Researcher: The target is a bacterial universal stress protein: MVKYTHILVASDFTDNSGMVIKKAEELAKQMGSHLSLLHVVEPLPGYGYAFVGSAEIELQLVEEAKRQLAKLGKQLNVKDNDQYVEVGPTKIEITRVAEEIGADLIIVGSHGRHGLSNLLGSTANAVIHNADCDVLTVRLKDKI

The starting antibody Fv, numbered sequentially along each chain: VH: QVQLQQPGAELVKPGASVKLSCKASGYTKTGNIMHWVKQRPGHGLEWIGEINLRKDKANYNEKIQKKATLTADKSSSTAFMQLSSLTSEDSAVYYCARKLSGAGLGVWGAGTTVTVSS VL: DILLTQSPAILSVSPGERVSFSCRASQSVDMILHWYQQRTNGSPRLLIKYYFILLSGIPSRFSGSGSGTDFTLSINSVESEDIANYYCQQDYKYPWTFGSGTKLEIK

Backbone model:
Amino acid sequence: MVKYTHILVASDFTDNSGMVIKKAEELAKQMGSHLSLLHVVEPLPGYGYAFVGSAEIELQLVEEAKRQLAKLGKQLNVKDNDQYVEVGPTKIEITRVAEEIGADLIIVGSHGRHGLSNLLGSTANAVIHNADCDVLTVRLKDKI
Amino acid sequence: QVQLQQPGAELVKPGASVKLSCKASGYTKTGNIMHWVKQRPGHGLEWIGEINLRKDKANYNEKIQKKATLTADKSSSTAFMQLSSLTSEDSAVYYCARKLSGAGLGVWGAGTTVTVSS
Amino acid sequence: DILLTQSPAILSVSPGERVSFSCRASQSVDMILHWYQQRTNGSPRLLIKYYFILLSGIPSRFSGSGSGTDFTLSINSVESEDIANYYCQQDYKYPWTFGSGTKLEIK
Repeated sequence: MVKYTHILVASDFTDNSGMVIKKAEELAKQMGSHLSLLHVVEPLPGYGYAFVGSAEIELQLVEEAKRQLAKLGKQLNVKDNDQYVEVGPTKIEITRVAEEIGADLIIVGSHGRHGLSNLLGSTANAVIHNADCDVLTVRLKDKI
Repeated sequence: QVQLQQPGAELVKPGASVKLSCKASGYTKTGNIMHWVKQRPGHGLEWIGEINLRKDKANYNEKIQKKATLTADKSSSTAFMQLSSLTSEDSAVYYCARKLSGAGLGVWGAGTTVTVSS
Repeated sequence: DILLTQSPAILSVSPGERVSFSCRASQSVDMILHWYQQRTNGSPRLLIKYYFILLSGIPSRFSGSGSGTDFTLSINSVESEDIANYYCQQDYKYPWTFGSGTKLEIK
């Protein structure tokens, strides 16, 4: 029987993230796994970011992400030490954090509400190809 | 604040070995990977390899002769690099470094100057 | 190995001038290029990660741009404390490599 000891779930704080988080919580309970939460703040080049207070804007985004992740961690009984906010490309940061914290399962959503529902999103695809551990993609079914 | 402590200098004879240390202090949730970088006088920076302090797993720059061996002491957050069969080409400053947040090496030691002379 | 070619080797400018440092990769490194400053007798200092993201505590006069194979570090008004060597570095593909560096001098 496969047993995961440390699950990392990535959240983008969208409406669909609740489905991904719920699946991760259920699996962690079933297996007695340690659960860690990750959100990646992904700044966009070429916006006003490079011209006006980009470090200040990044700090504000990071602090807001920390507050939102803390609310989620409280709901899931995930301690602050197991909550991660990172700045960079989402597809890269997920696999990097998983390796550094020793996660043996990564949980992500498959893709959003695009008209290409049969295709993996770029983040999920990159995580599957680059991760050194198992990856579970939570299928986002019919939208409400 | 994360800090990396390295001894300042080592004087060694050709053919000998030396073991360099890098001790991490301060708190971090991530950054369990210690990197080693060589800088010869008048030259740029060369990546030697990395070691995951949690997993005790190393990756090396395969173009460098099997000159370096990376090890770690998980309990003391200390990484080690042993350099063997030293020649004058090994005279350099050796830095340890680690990521702080995201990619890129955000924290650096002061470097150990290794001088190989007869 | 991914070769990073920095040009020019030496930049000589007057205080207050704008300066740009070039780094060209032998193949695409996506966004995974970083910039470091190294002052005389000092350790390297990370300035910019992922080619454009400025680290906390780095002056806003520094900026980065580029994509894929061509990257630029800029200082919009050079100050005397900016005298240093500047290196680019990629960790997209093993082995990780640094550029040869560009030395900034003040006239």

Modeller: All structures and outcomes here are model predictions, and none has been tested experimentally.

Researcher: What happens with VH K99R plus VL M31E/S56W?

Modeller: The modelled interface improves, making this mutant the current lead. In CDR-H3, arginine replaces a lysine's marginal contacts with a salt bridge to target E100, and lies against target R96 despite their like charges. VL W56 newly reaches target L59, while VL E31 loosens the methionine's contact with target P89. The salt bridge plausibly helps, but no substitution is isolated.

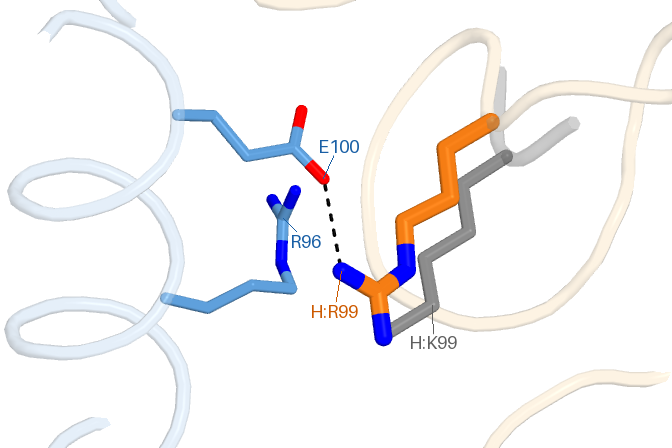
VH K99R near target R96 and E100, with the old side chain gray, the new one orange and target residues blue. Here and below, any dashes link polar atoms that lie close in one sampled model; the text follows the consensus of the predictions, so the two can differ.

Researcher: And VH G102R with VL I32S?

Modeller: Predicted binding is essentially unchanged, so the current lead stays. The CDR-H3 arginine pairs with target E58, but the hydrogen bonds from VH G102 and S101 to target E86 disappear. In CDR-L1, the small serine only grazes target I92, where isoleucine packed. Gains and losses may cancel.

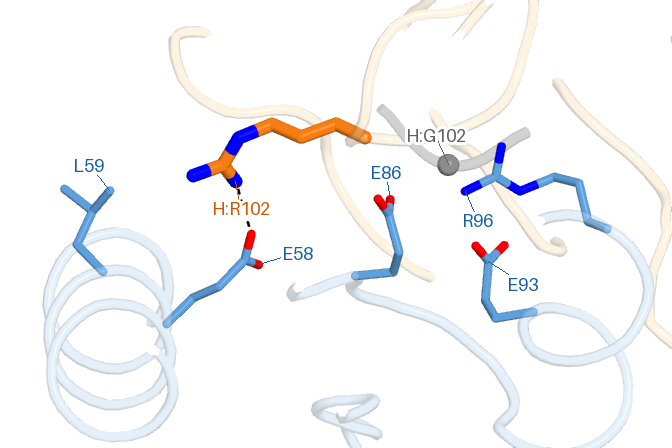
VH G102R with target E58, E86 and R96.

Researcher: What about VH G31R with VL I53R?

Modeller: The predicted effect is negative. VH R31, in CDR-H1, forms salt bridges with target E86 and E100 but approaches the positive target R96. VL R53, in CDR-L2, gives up isoleucine's nonpolar packing against target P43. The pose shifts, and VL K49 loses its hydrogen bond to the target V87 backbone. New charge pairs apparently cannot offset the disturbed fit.

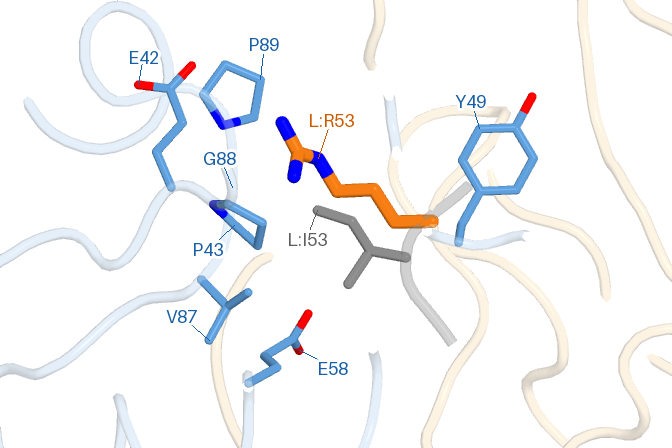
VL I53R with target E42, P43 and G88.

Researcher: How does VL E31F/Y51L fare?

Modeller: It gives a predicted loss. The CDR-L1 phenylalanine rests against target P43 and P89, while the CDR-L2 leucine drops tyrosine's light contact with target P45. VL Y50 also loses packing against target I92 and E93, and the VL K49 backbone contact goes. These indirect losses may outweigh the added ring.

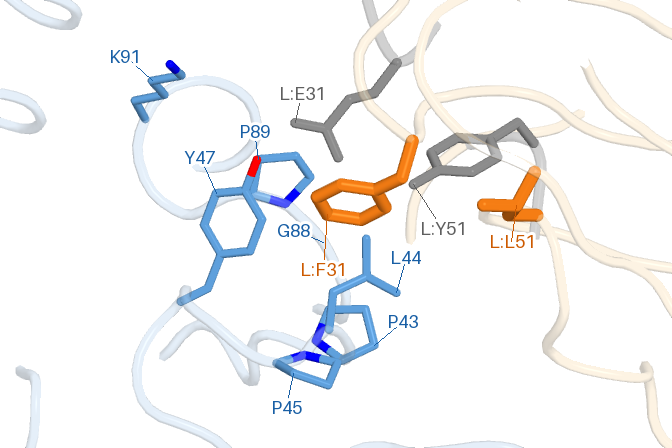
VL E31F/Y51L with target P43, P45, P89 and K91.

Researcher: What does VH R54V with VL D30Y/Y50H do?

Modeller: Predicted affinity decreases. VL Y50, in CDR-L2, spans target G88, P89, I92 and E93 and hydrogen-bonds to E93; the smaller histidine keeps only P89. VL Y30 cannot reproduce aspartate's salt bridge with target K91, and valine in CDR-H2 loses arginine's hydrogen bond to the target I101 backbone. Any of these could contribute.

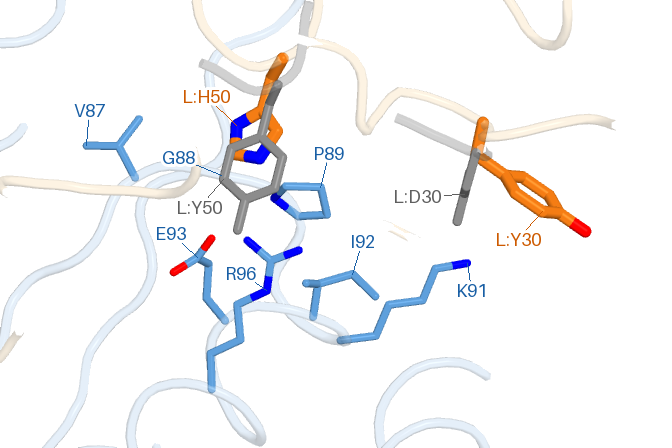
VL D30Y/Y50H with target P89, K91, I92 and E93.

Researcher: And VH R54H with VL Y50K/Y51L?

Modeller: Predicted binding is far weaker. No reliable pose emerges, so the new contacts are unknown. The mutant removes the arginine that meets target I101 and both tyrosines beside target P45 and P89. A flexible lysine is probably a poor substitute for the broad ring of VL Y50.

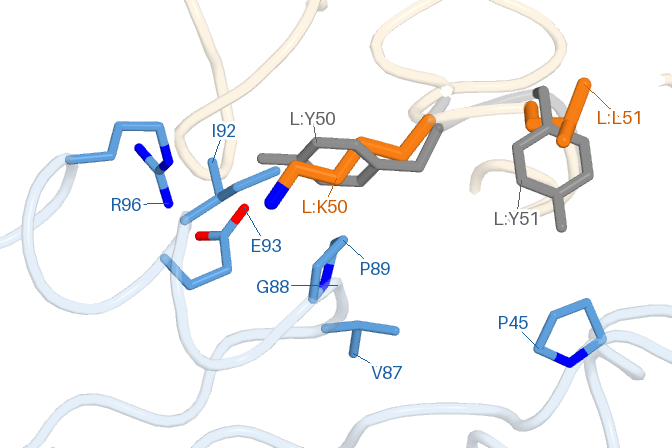
VL Y50K/Y51L laid onto the earlier design's pose, with target P45, P89, I92 and E93.

Researcher: What comes of VH N52S with VL F52M?

Modeller: The modelled interface deteriorates. VL F52, in CDR-L2, covers the target loop at P43, L44 and P45, whereas methionine makes no lasting contact. VH N52, in CDR-H2, only brushed target E99, so the missing ring is the likelier cause. Flat aromatic faces often suit proline-rich surfaces.

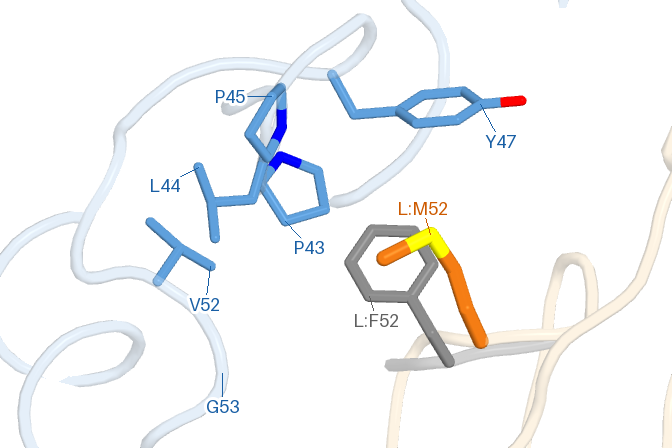
VL F52M with target P43, L44 and P45.

Researcher: How about VL Y51L/W56I?

Modeller: The result is a predicted loss. Isoleucine preserves tryptophan's contact with target L59, but leucine again leaves target P45. As in the E31F/Y51L mutant, VL K49 loses target V87 and VL Y50 loses target I92. That recurrence suggests VL Y51 helps position its neighbours.

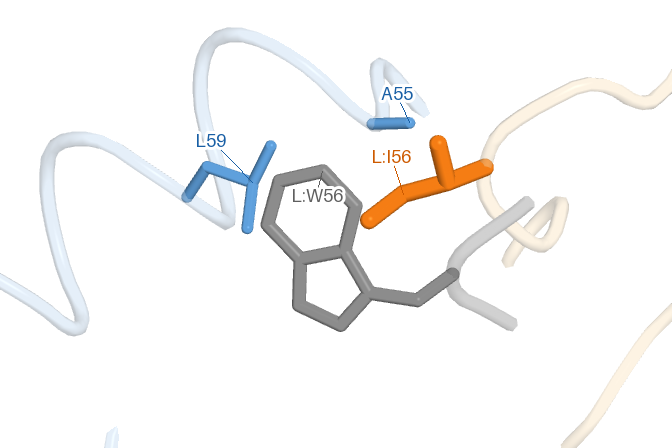
VL W56I with target A55 and L59.

Researcher: And VL D30S/I32N/Y50Q?

Modeller: Predicted affinity falls sharply, and the binder has no dependable placement. The replaced residues supplied a salt bridge to target K91 and nonpolar cover for target P89 and I92. Neutral polar side chains are unlikely to provide either, although their actual contacts cannot be read.

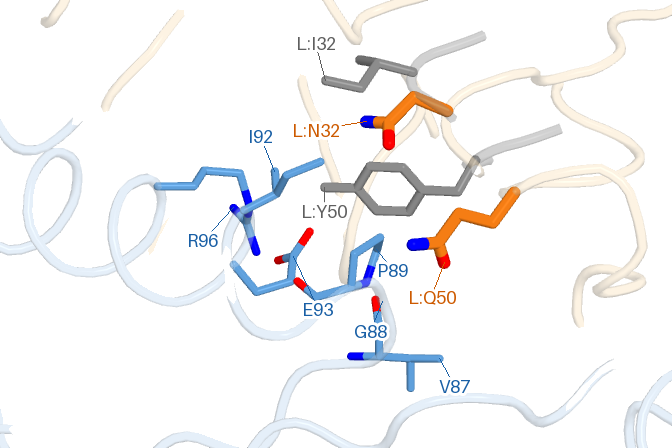
VL I32N/Y50Q with target P89, I92 and E93.

Researcher: What happens with VL K49F/Y50N?

Modeller: Predicted binding is weaker. At framework position 49, phenylalanine still lies against target V87 but cannot donate lysine's hydrogen bond to its backbone. The short asparagine retains only target P89 from the tyrosine's footprint. Both substitutions remove a hydrogen bond, which may explain the decline.

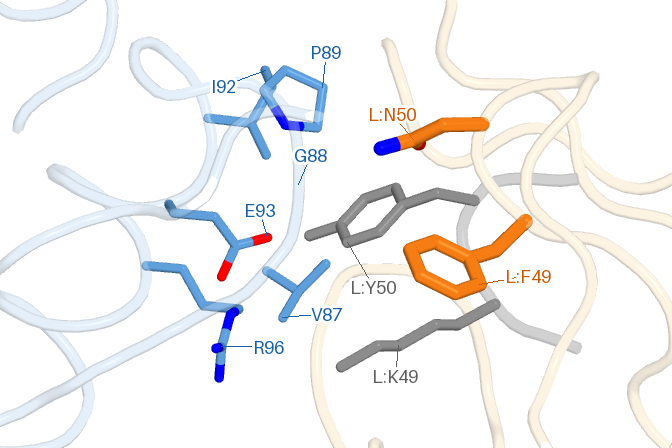
VL K49F/Y50N with target V87, P89, I92 and E93.

Researcher: What about VH A103R with VL I32L?

Modeller: This is a predicted gain, and the mutant becomes the current lead. In CDR-H3, arginine lies along target R96, which alanine scarcely reached, and leucine keeps the nonpolar contact with target I92. VH R99 no longer crowds target R96 with its charge, though VH R54 and G102 lose hydrogen bonds. Added packing may be responsible, since arginines can stack despite their charges, but the substitutions are not separated.

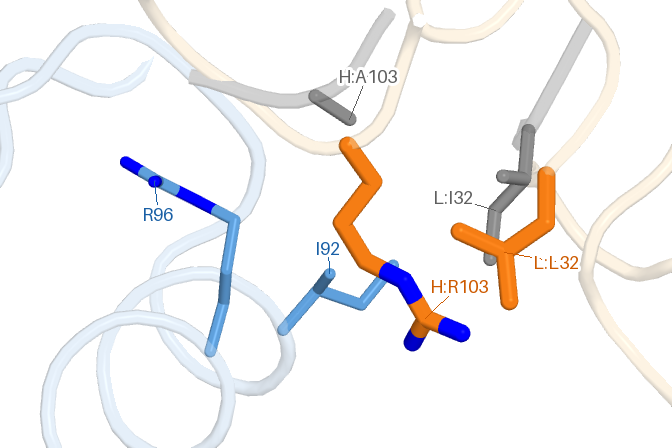
VH A103R and VL I32L with target I92 and R96.

Researcher: How does VH I33E with VL K49R/Y50N do?

Modeller: The modelled interface deteriorates severely. In CDR-H1, glutamate replaces packing against target E99 with a negative charge near target E100. VL R49 trades the target V87 backbone for target E58, and VL N50 only skims target G88 and P89. The pose moves, and other salt bridges form, but VH R99 loses target E100 and VH R103 loses target R96. Repulsion and lost packing probably both matter.

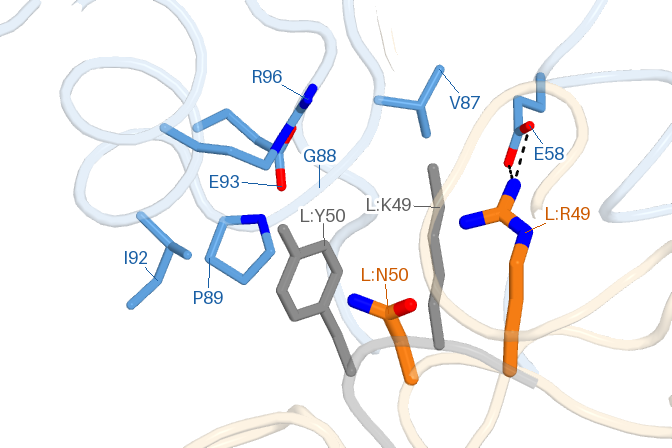
VL K49R/Y50N with target E58, V87, G88 and P89.

Researcher: And VH I33H/L100V?

Modeller: The predicted effect is neutral, leaving the current lead in place. Histidine swaps isoleucine's packing against target E99 for a hydrogen bond, and VH N52 adds another. Neither leucine nor valine at this CDR-H3 position holds a target contact. Extra hydrogen bonds may merely replace bonds to water.

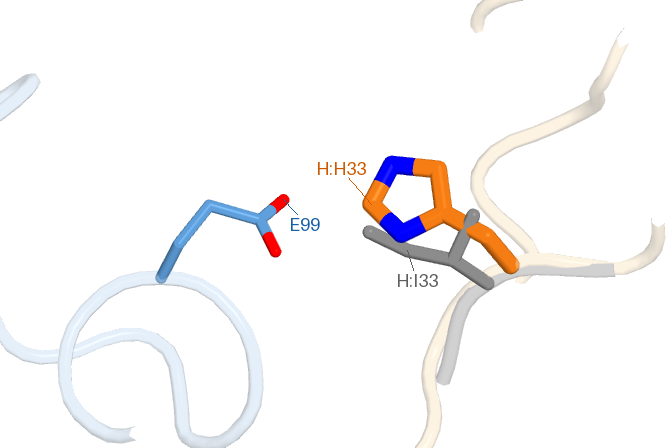
VH I33H with target E99.

Researcher: What about VH I33H with VL W56S?

Modeller: Predicted affinity increases, and this mutant becomes the current lead. Histidine now only grazes target E99, and restoring serine removes tryptophan's contacts with target A55 and L59. VH N32 gains packing against target E100, but the contacts do not really explain the improvement. They do suggest that the tryptophan is dispensable.

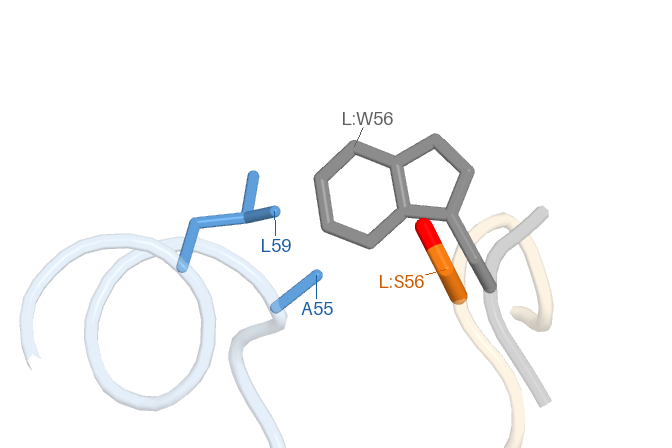
VL W56S with target A55 and L59.

Researcher: And VH R54S with VL K49M/F52W?

Modeller: The predicted loss is large. Tryptophan keeps phenylalanine's contacts with target P43, L44 and P45. However, serine loses the VH R54 hydrogen bond, by now to the target E99 backbone, and methionine loses the VL K49 bond to target V87. Removing both long, positive donors is the likelier cause, though tryptophan may contribute.

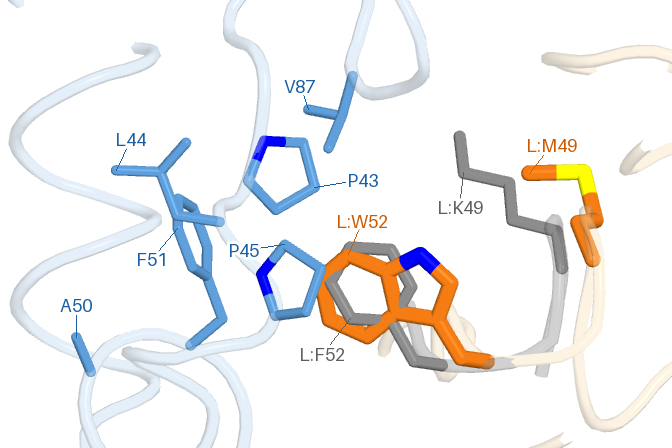
VL K49M/F52W with target P43, L44, P45 and V87.

Researcher: Which design is best overall?

Modeller: The current lead, with VH I33H/K99R/A103R and VL M31E/I32L. Its modelled interface is confident, and predicted binding is far stronger than at the start.

Its sequence is: VH: QVQLQQPGAELVKPGASVKLSCKASGYTKTGNHMHWVKQRPGHGLEWIGEINLRKDKANYNEKIQKKATLTADKSSSTAFMQLSSLTSEDSAVYYCARRLSGRGLGVWGAGTTVTVSS VL: DILLTQSPAILSVSPGERVSFSCRASQSVDELLHWYQQRTNGSPRLLIKYYFILLSGIPSRFSGSGSGTDFTLSINSVESEDIANYYCQQDYKYPWTFGSGTKLEIK

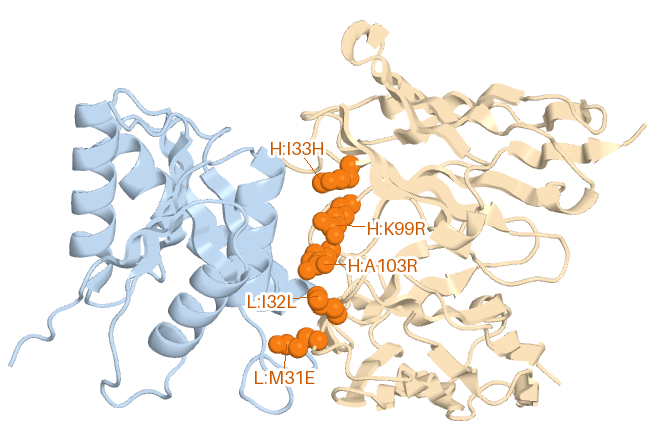
The whole final complex, with the target pale blue, the binder pale orange and side chains that differ from the start as orange spheres.

Researcher: What does this target want from a binder?

Modeller: The predictions favor aromatic cover for its proline-containing loops: VL Y50 across target G88, P89, I92 and E93, and VL F52 over target P43 to P45, supported by VL Y51 and the nonpolar VL I53. Every mutant replacing VL Y50 shows a predicted loss, though always alongside other substitutions.

They also favor long, positive donors at VL K49 and VH R54 for exposed target backbone, and arginines at VH 99 and 103 for target E100 and R96. Aliphatic VL L32 suits target I92, and acidic VL E31 pairs with target K91. VH K29 and T30 retain their contacts around target Y84, as does VH S101 with target E86.

They argue against shrinking the CDR-L2 aromatics, placing negative charge near target E100, or adding salt bridges at the expense of existing packing and backbone hydrogen bonds.